# Reading an antibody interface through its mutations

The target is a bacterial HNH domain-containing protein: MAYKNIEDRKAASKRHYYANKLKYLERNQKYRKYIKDLVRDIKEKTPCADCGVNYPYYVMDFDHLENQEKSNIISFFAQTGRVGALKLELAKCEVVCSNCHRARTHKRLE

The starting antibody Fv, with each chain numbered sequentially: VH: EVQLVESGGGLVQPGGSLRLSCAASGFNVYFYPIHWVRQAPGKGLEWVGLIYPILDLIIYDPKFQDRATISADNSKNTAYLQMNSLRAEDTAVYYCARKGYGGLEYWGQGTLVTVSS VL: DIQMTQSPSSLSASVGDRVTITCRASRDIRKHLNWYQQKPGKAPKVLIYYAKYLYEGVPSRFSGSGSGTDYTLTISSLQPEDFATYYCLQEYDDVYTFGQGTKVEIK

Computed backbone of the complex, before any changes:
Amino acid sequence: MAYKNIEDRKAASKRHYYANKLKYLERNQKYRKYIKDLVRDIKEKTPCADCGVNYPYYVMDFDHLENQEKSNIISFFAQTGRVGALKLELAKCEVVCSNCHRARTHKRLE
Amino acid sequence: EVQLVESGGGLVQPGGSLRLSCAASGFNVYFYPIHWVRQAPGKGLEWVGLIYPILDLIIYDPKFQDRATISADNSKNTAYLQMNSLRAEDTAVYYCARKGYGGLEYWGQGTLVTVSS
Amino acid sequence: DIQMTQSPSSLSASVGDRVTITCRASRDIRKHLNWYQQKPGKAPKVLIYYAKYLYEGVPSRFSGSGSGTDYTLTISSLQPEDFATYYCLQEYDDVYTFGQGTKVEIK
Repeated sequence: MAYKNIEDRKAASKRHYYANKLKYLERNQKYRKYIKDLVRDIKEKTPCADCGVNYPYYVMDFDHLENQEKSNIISFFAQTGRVGALKLELAKCEVVCSNCHRARTHKRLE
Repeated sequence: EVQLVESGGGLVQPGGSLRLSCAASGFNVYFYPIHWVRQAPGKGLEWVGLIYPILDLIIYDPKFQDRATISADNSKNTAYLQMNSLRAEDTAVYYCARKGYGGLEYWGQGTLVTVSS
Repeated sequence: DIQMTQSPSSLSASVGDRVTITCRASRDIRKHLNWYQQKPGKAPKVLIYYAKYLYEGVPSRFSGSGSGTDYTLTISSLQPEDFATYYCLQEYDDVYTFGQGTKVEIK
């Protein structure tokens, strides 16, 4: 028998919601780890587009032509586990070291 | 020095297939988006798709998605475009290009595909 | 899919002329637009990126402008080597789209 009254339907809907929420949280945590590792790996393995040197991930930046808001959007995709959207955005960026990125930014203001 | 060289073009009959190669030198294809662009004789540029190997990312223009396959072989530092079910309108020069901050910055010389019976 | 409409399709001009080419996108592309030059038998080469920045080695007579859906390439004083076909390319969307091209011919 399907759900016969409002209280039975509410209870079933609530159980379904919490069961799915746990699966969602576990999957989201897995994607966040995968994305973090992916971002670090790209930064470490890609030489700086300007100087050609490889640096640790914490020295490397993704150069966006659309400024701070694009940086925020990469961070947002990483935090929310949106792997596909992140990859599409990364394909439009370039990896540069912090010094070369600062130099690029300065030249663009002229 | 960054260079891209396309090959594998030639004459093919309608309904046939070709696999085009984009051999890279001066950089590792694994780390960069490689795009495919074609140009029919006397016509404009037409974007076909891209591969970004380190991300396992492949995007096609929907008009090619059913019959194009883009891939890369990192051991050969080469990207590929496989075209199937070729038609006369697929006659074009096919280019590969490397994406950078300034768009499609480095291009090969192109390889001509002619589809004719 | 974003359509790019480029105009004019061709124009005739003399050395020294000011040339203006336009591209219109079917929706806002937030300045994610590049300009390319192509000479017969050659691959295209990038001139302008992000609507307005000159690519390295491109002469300063080339300039770009625009926002939203409307973008313009300007050549302030046409030189003999500038007779070519010019294309815009949007890279805002996942699927990139070229304009149809503008052929600049010697008058």

Every structure and outcome here comes from a model's prediction rather than an experiment.

## Trial 1

Heavy-chain K99E + light-chain Y96H produces far looser predicted binding than the parent, meaning the best design so far, here the starting antibody. Heavy-chain Lys99 only grazes target Ala91 and Lys92, and light-chain Tyr96 brushes that same lysine. The variant has no reliable pose, and such faint original contacts don't explain the loss.

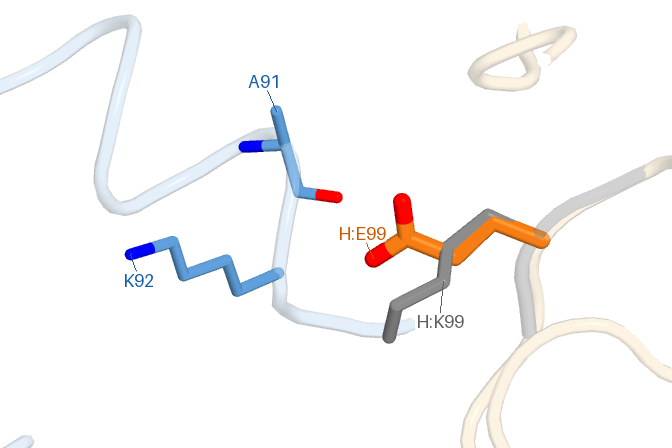
Heavy-chain K99E overlaid on the parent's pose near Ala91 and Lys92, with the old side chain gray, the new one orange and target residues blue. The close-ups each come from a single predicted structure, whose polar contacts are dashed; the text goes by what most predictions agree on, which may be fewer bonds.

## Trial 2

The modeled complex suggests that heavy-chain L55R + light-chain H32L greatly loosens binding. In the parent, Leu55 nestles among target Leu38, Ile42, Lys87 and Leu90, with a backbone hydrogen bond to Lys87, while His32 hydrogen-bonds to target Glu66. The variant's placement is uncertain, but both swaps look mismatched: arginine brings charge to a greasy patch, and leucine's side chain cannot hydrogen-bond.

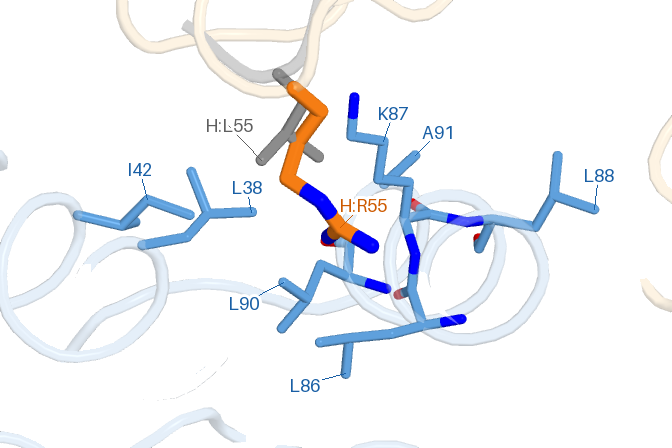
Heavy-chain L55R overlaid on the parent's pose among target Leu38, Ile42, Lys87 and Leu90.

## Trial 3

Swap in light-chain R30Y + Y49D and the antibody is predicted to bind much more weakly. Arg30's salt bridge to target Glu66 disappears, and tyrosine finds no lasting contact. Framework position 49 still touches target Leu65, though aspartate is probably a poorer partner for leucine than a ring is. Heavy-chain Tyr101 also stops packing against target Glu94.

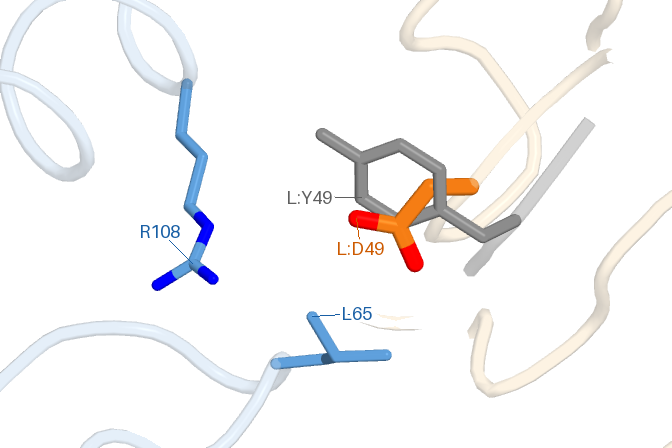
Light-chain Y49D beside target Leu65 and Arg108.

## Trial 4

Where heavy-chain I54K + light-chain K52D is made, predicted affinity climbs. Ile54 touches only target Ile42, whereas Lys54 lies against Leu38, Asp41 and Ile42 and forms a salt bridge with Asp41. Lysine plausibly suits this spot because its hydrocarbon stem covers nonpolar surface while its tip reaches the acid. Light-chain position 52 has no stable contact either way, though its contribution can't be separated out.

Elsewhere on the heavy chain, Tyr32 replaces Phe31 against target Thr46, and Tyr101 gains contact with target Leu65 and a hydrogen bond to Arg108. This design becomes the parent.

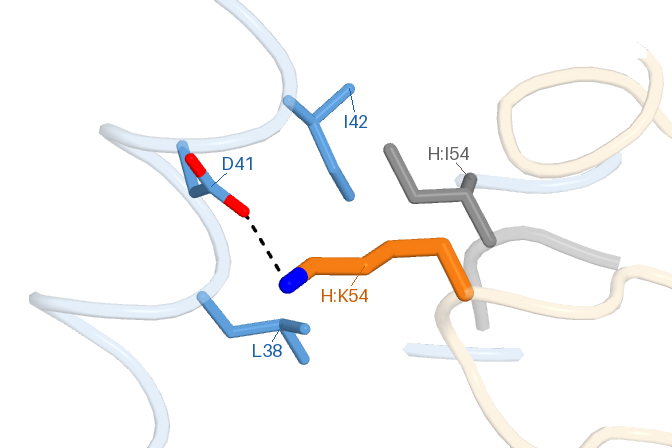
Heavy-chain I54K beside target Leu38, Asp41 and Ile42.

## Trial 5

Compared with the new parent, heavy-chain Y32F + light-chain D94S gives far looser predicted binding. Both positions keep their partners, target Thr46 and Leu88 respectively. However, heavy-chain Tyr101 loses its hydrogen bond to target Arg108, and light-chain Asp93 loses its backbone bond to target Lys92. The removed hydroxyl or carboxylate may help position the surrounding loops.

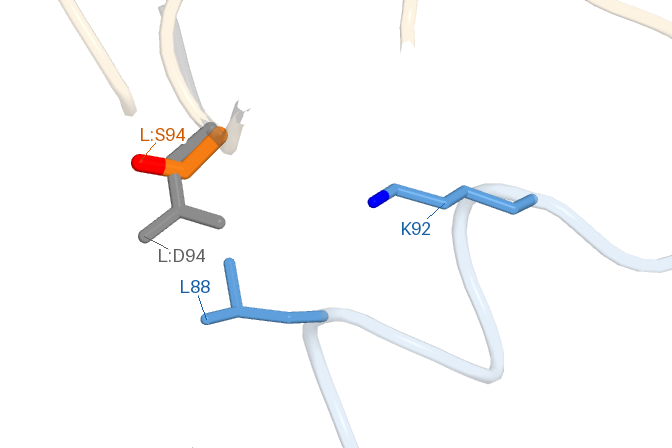
Light-chain D94S near target Leu88 and Lys92.

## Trial 6

Modeling suggests that light-chain R30W + Y53W loosens binding. Trp30 gives up the salt bridge to target Glu66 and gains nothing steady in return. Trp53 keeps Tyr53's contact with target Arg108 but not the one with Leu65. Larger rings buy no new contacts here.

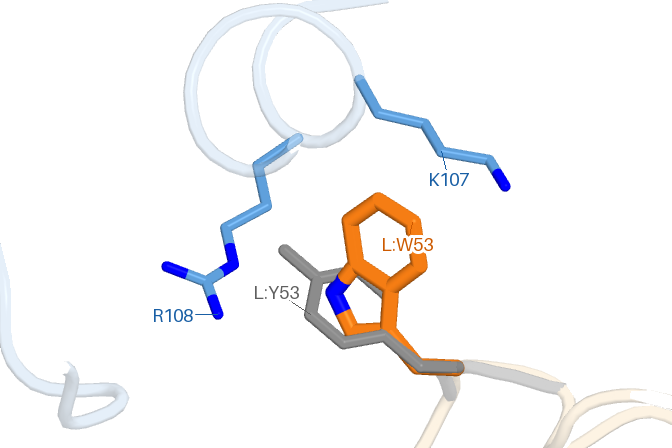
Light-chain Y53W near target Lys107 and Arg108, with the parent overlaid on the new pose.

## Trial 7

Swap in heavy-chain L55N + light-chain D94L and the model predicts a much weaker binder, with no dependable pose. Asparagine is close to leucine in size, but its polar amide probably suits the patch around target Leu38, Ile42 and Leu90 poorly. Leucine at light-chain 94 looks like a natural partner for target Leu88, yet it doesn't rescue the pair.

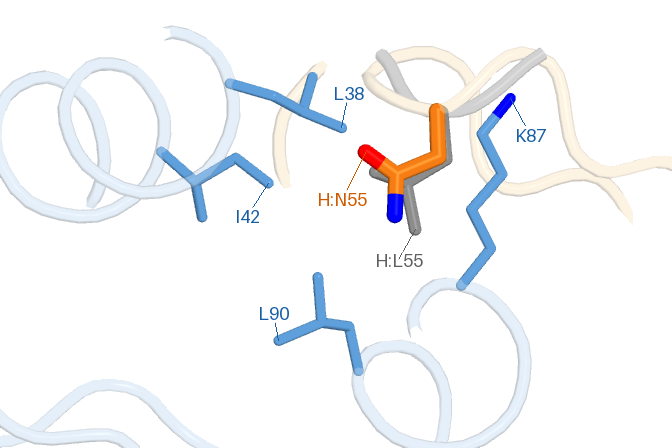
Heavy-chain L55N overlaid on the parent's pose among target Leu38, Ile42, Lys87 and Leu90.

## Trial 8

With heavy-chain L57D + light-chain Y92K, predicted affinity drops sharply. Leu57 rests on target Lys87 and Leu88, and Tyr92 makes a backbone hydrogen bond to target Lys92. The model cannot place the variant with confidence. Aspartate may sacrifice nonpolar packing, while the new lysine could repel the target's.

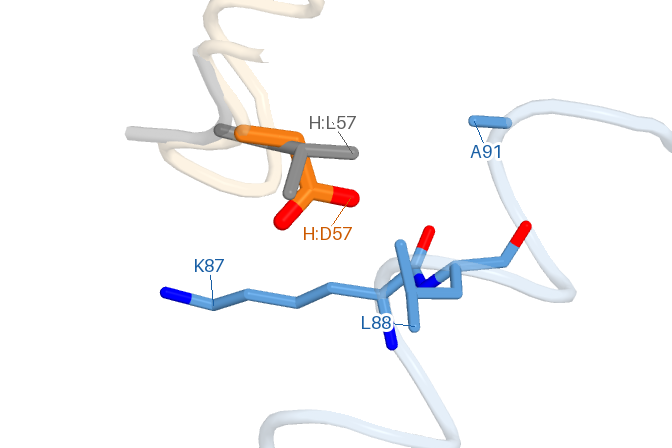
Heavy-chain L57D overlaid on the parent's pose near target Lys87, Leu88 and Ala91.

## Trial 9

Heavy-chain P33A + L55N produces far looser predicted binding, again without a trustworthy pose. Pro33 sits against target Ala91, and alanine offers less surface and less rigidity. Every substitution at Leu55 has now accompanied a large loss, consistent with a need for a nonpolar side chain, although none is tested alone.

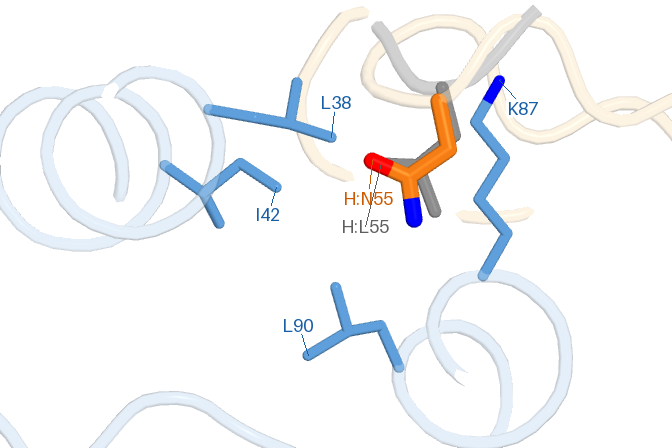
Heavy-chain L55N overlaid on the parent's pose beside target Leu38, Ile42, Lys87 and Leu90.

## Trial 10

The model suggests that light-chain D93A + D94W greatly loosens binding, leaving the pose unresolved. In the parent, Asp93's backbone bonds to target Lys92 and Asp94 touches target Leu88. Removing both acids may weaken attraction to that lysine or reshape CDR-L3.

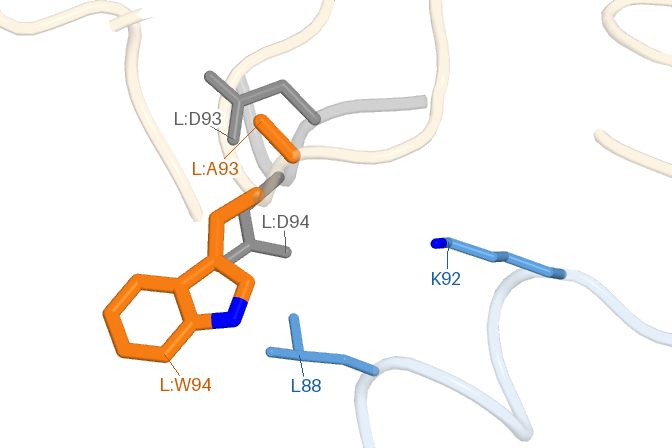
Light-chain D93A + D94W near target Leu88 and Lys92.

## Trial 11

Swap in light-chain H32Y + Y50H and the antibody ends up a weaker predicted binder. Tyr32 preserves the hydrogen bond to target Glu66 and adds packing against Leu65 and Glu66. But His50 retains only Leu65, where Tyr50 covers both, and light-chain Asp93 loses its backbone bond to target Lys92. These losses may outweigh the gain.

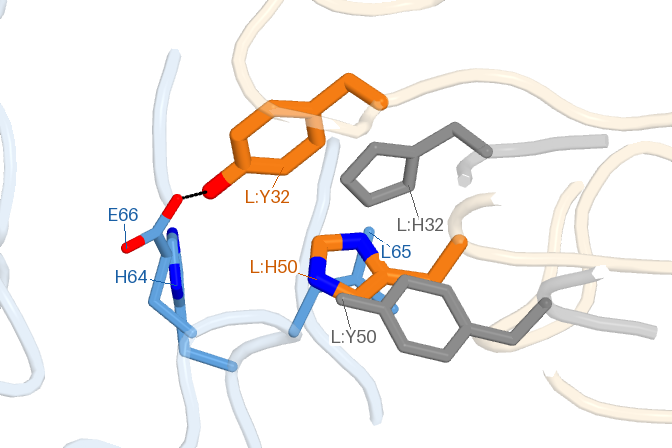
Light-chain H32Y + Y50H beside target His64, Leu65 and Glu66.

## Trial 12

Where heavy-chain Y52V + light-chain R30H is made, computed affinity falls steeply and no convincing pose emerges. Valine may be too short to match Tyr52's reach to target Ala91. Histidine, shorter than arginine and mostly neutral, is unlikely to sustain the salt bridge to target Glu66.

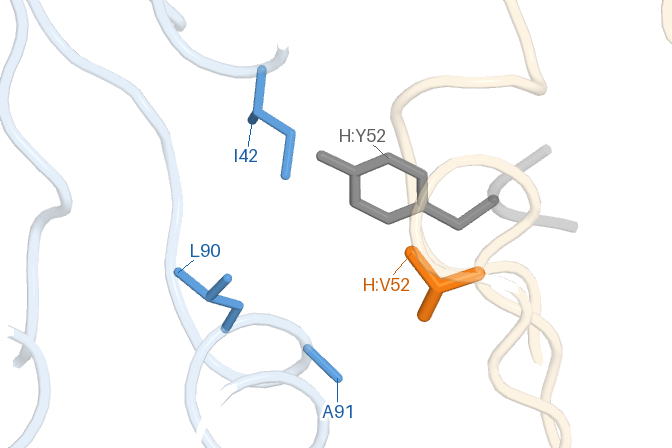
Heavy-chain Y52V near target Ile42, Leu90 and Ala91.

## Trial 13

Light-chain R30W + E91D yields far looser predicted binding, with the placement in doubt. Tryptophan again removes the charge facing target Glu66. Glu91 bonds to target Lys92 through its backbone, which aspartate could also do. Still, the loss is larger than with R30W + Y53W, so the shorter acid may disturb the loop.

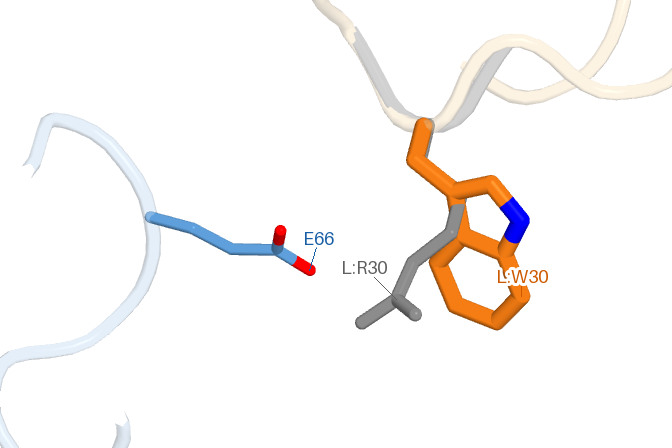
Light-chain R30W overlaid on the parent's pose beside target Glu66.

## Trial 14

Modeling suggests that light-chain Y49W + D94Q loosens binding severely, and it settles on no clear pose. Tyr49 leans on target Leu65, where tryptophan may fit less well. Glutamine, like every replacement tried for Asp94 beside target Leu88, removes a negative charge, a possible common cause of those losses.

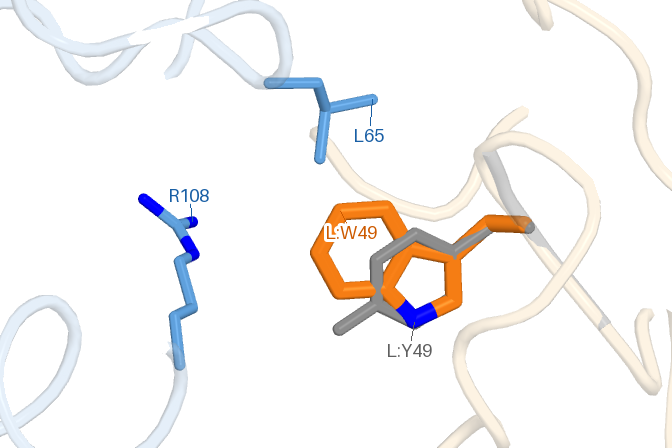
Light-chain Y49W overlaid on the parent's pose near target Leu65 and Arg108.

## Trial 15

Swap in heavy-chain Y101K + light-chain Y53Q and the antibody ends up a stronger predicted binder. Tyr101 touches target Asp63, Leu65, Glu94, Arg104 and Arg108, hydrogen-bonding to the last. Lys101 keeps only the packing and backbone hydrogen bond with Glu94, and sits near the like-charged Arg104. Gln53 gives up Tyr53's contacts with target Leu65 and Arg108.

The contacts don't explain the gain, though a positive charge near Glu94 might help. Both mutations join the parent.

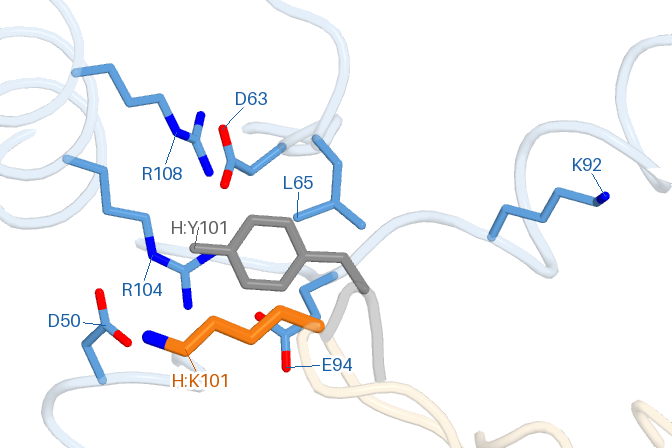
Heavy-chain Y101K among target Asp63, Leu65, Glu94, Arg104 and Arg108.

## Trial 16

With heavy-chain Y52Q + light-chain Y92L, predicted affinity plunges. Gln52 only skims target Ala91, against which Tyr52 packs, while Leu92 keeps the backbone bond to target Lys92. Heavy-chain Leu55 and Ile59 gain contacts with target Ala91 and Leu88 respectively, but light-chain Arg30 now lies near the like-charged target Lys70. As with valine, losing the ring at heavy-chain 52 is a plausible cost.

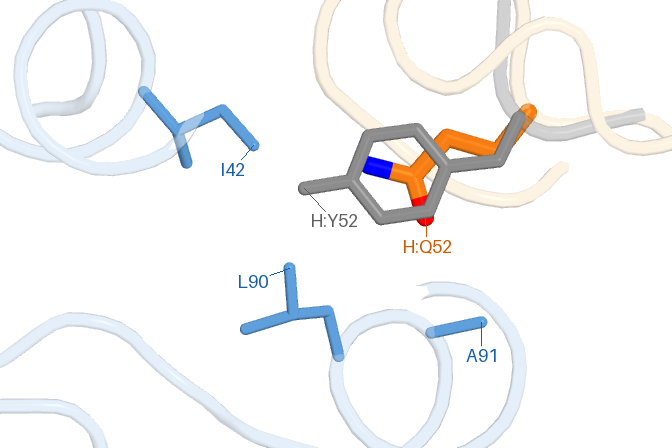
Heavy-chain Y52Q near target Ile42, Leu90 and Ala91.

## What this target wants

The best design comes from trial 15 and carries heavy-chain I54K + Y101K and light-chain K52D + Y53Q. Its interface is confidently modeled, and its predicted binding is far stronger than the starting antibody's.

Its sequence: VH: EVQLVESGGGLVQPGGSLRLSCAASGFNVYFYPIHWVRQAPGKGLEWVGLIYPKLDLIIYDPKFQDRATISADNSKNTAYLQMNSLRAEDTAVYYCARKGKGGLEYWGQGTLVTVSS VL: DIQMTQSPSSLSASVGDRVTITCRASRDIRKHLNWYQQKPGKAPKVLIYYADQLYEGVPSRFSGSGSGTDYTLTISSLQPEDFATYYCLQEYDDVYTFGQGTKVEIK

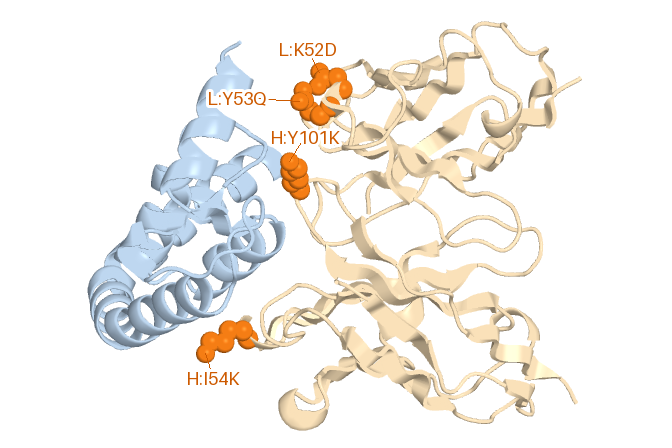
The final complex, with the target pale blue, the antibody pale orange and the mutated side chains as orange spheres.

Because every mutation comes paired, preferences at single positions are inferences. On the heavy chain, the predictions favor nonpolar Leu55 against target Leu38, Ile42 and Leu90, with Lys54 reaching target Asp41 alongside. They also favor Leu57 on target Leu88, and Pro33 and aromatic Tyr52 on target Ala91. Position 101 holds target Glu94 through its backbone and accepts lysine.

On the light chain, they favor positive Arg30 and a hydrogen-bonding residue at 32 for target Glu66, plus tyrosines at 49 and 50 against target Leu65. Glu91, Tyr92 and Asp93 hold target Lys92 through their backbones and are best left intact, along with Asp94, while position 53 can do without its ring.

The predictions argue against polar or charged replacements for heavy-chain Leu55 and Leu57, losing the ring of heavy-chain Tyr52, neutralizing light-chain Arg30, and stripping acids from CDR-L3.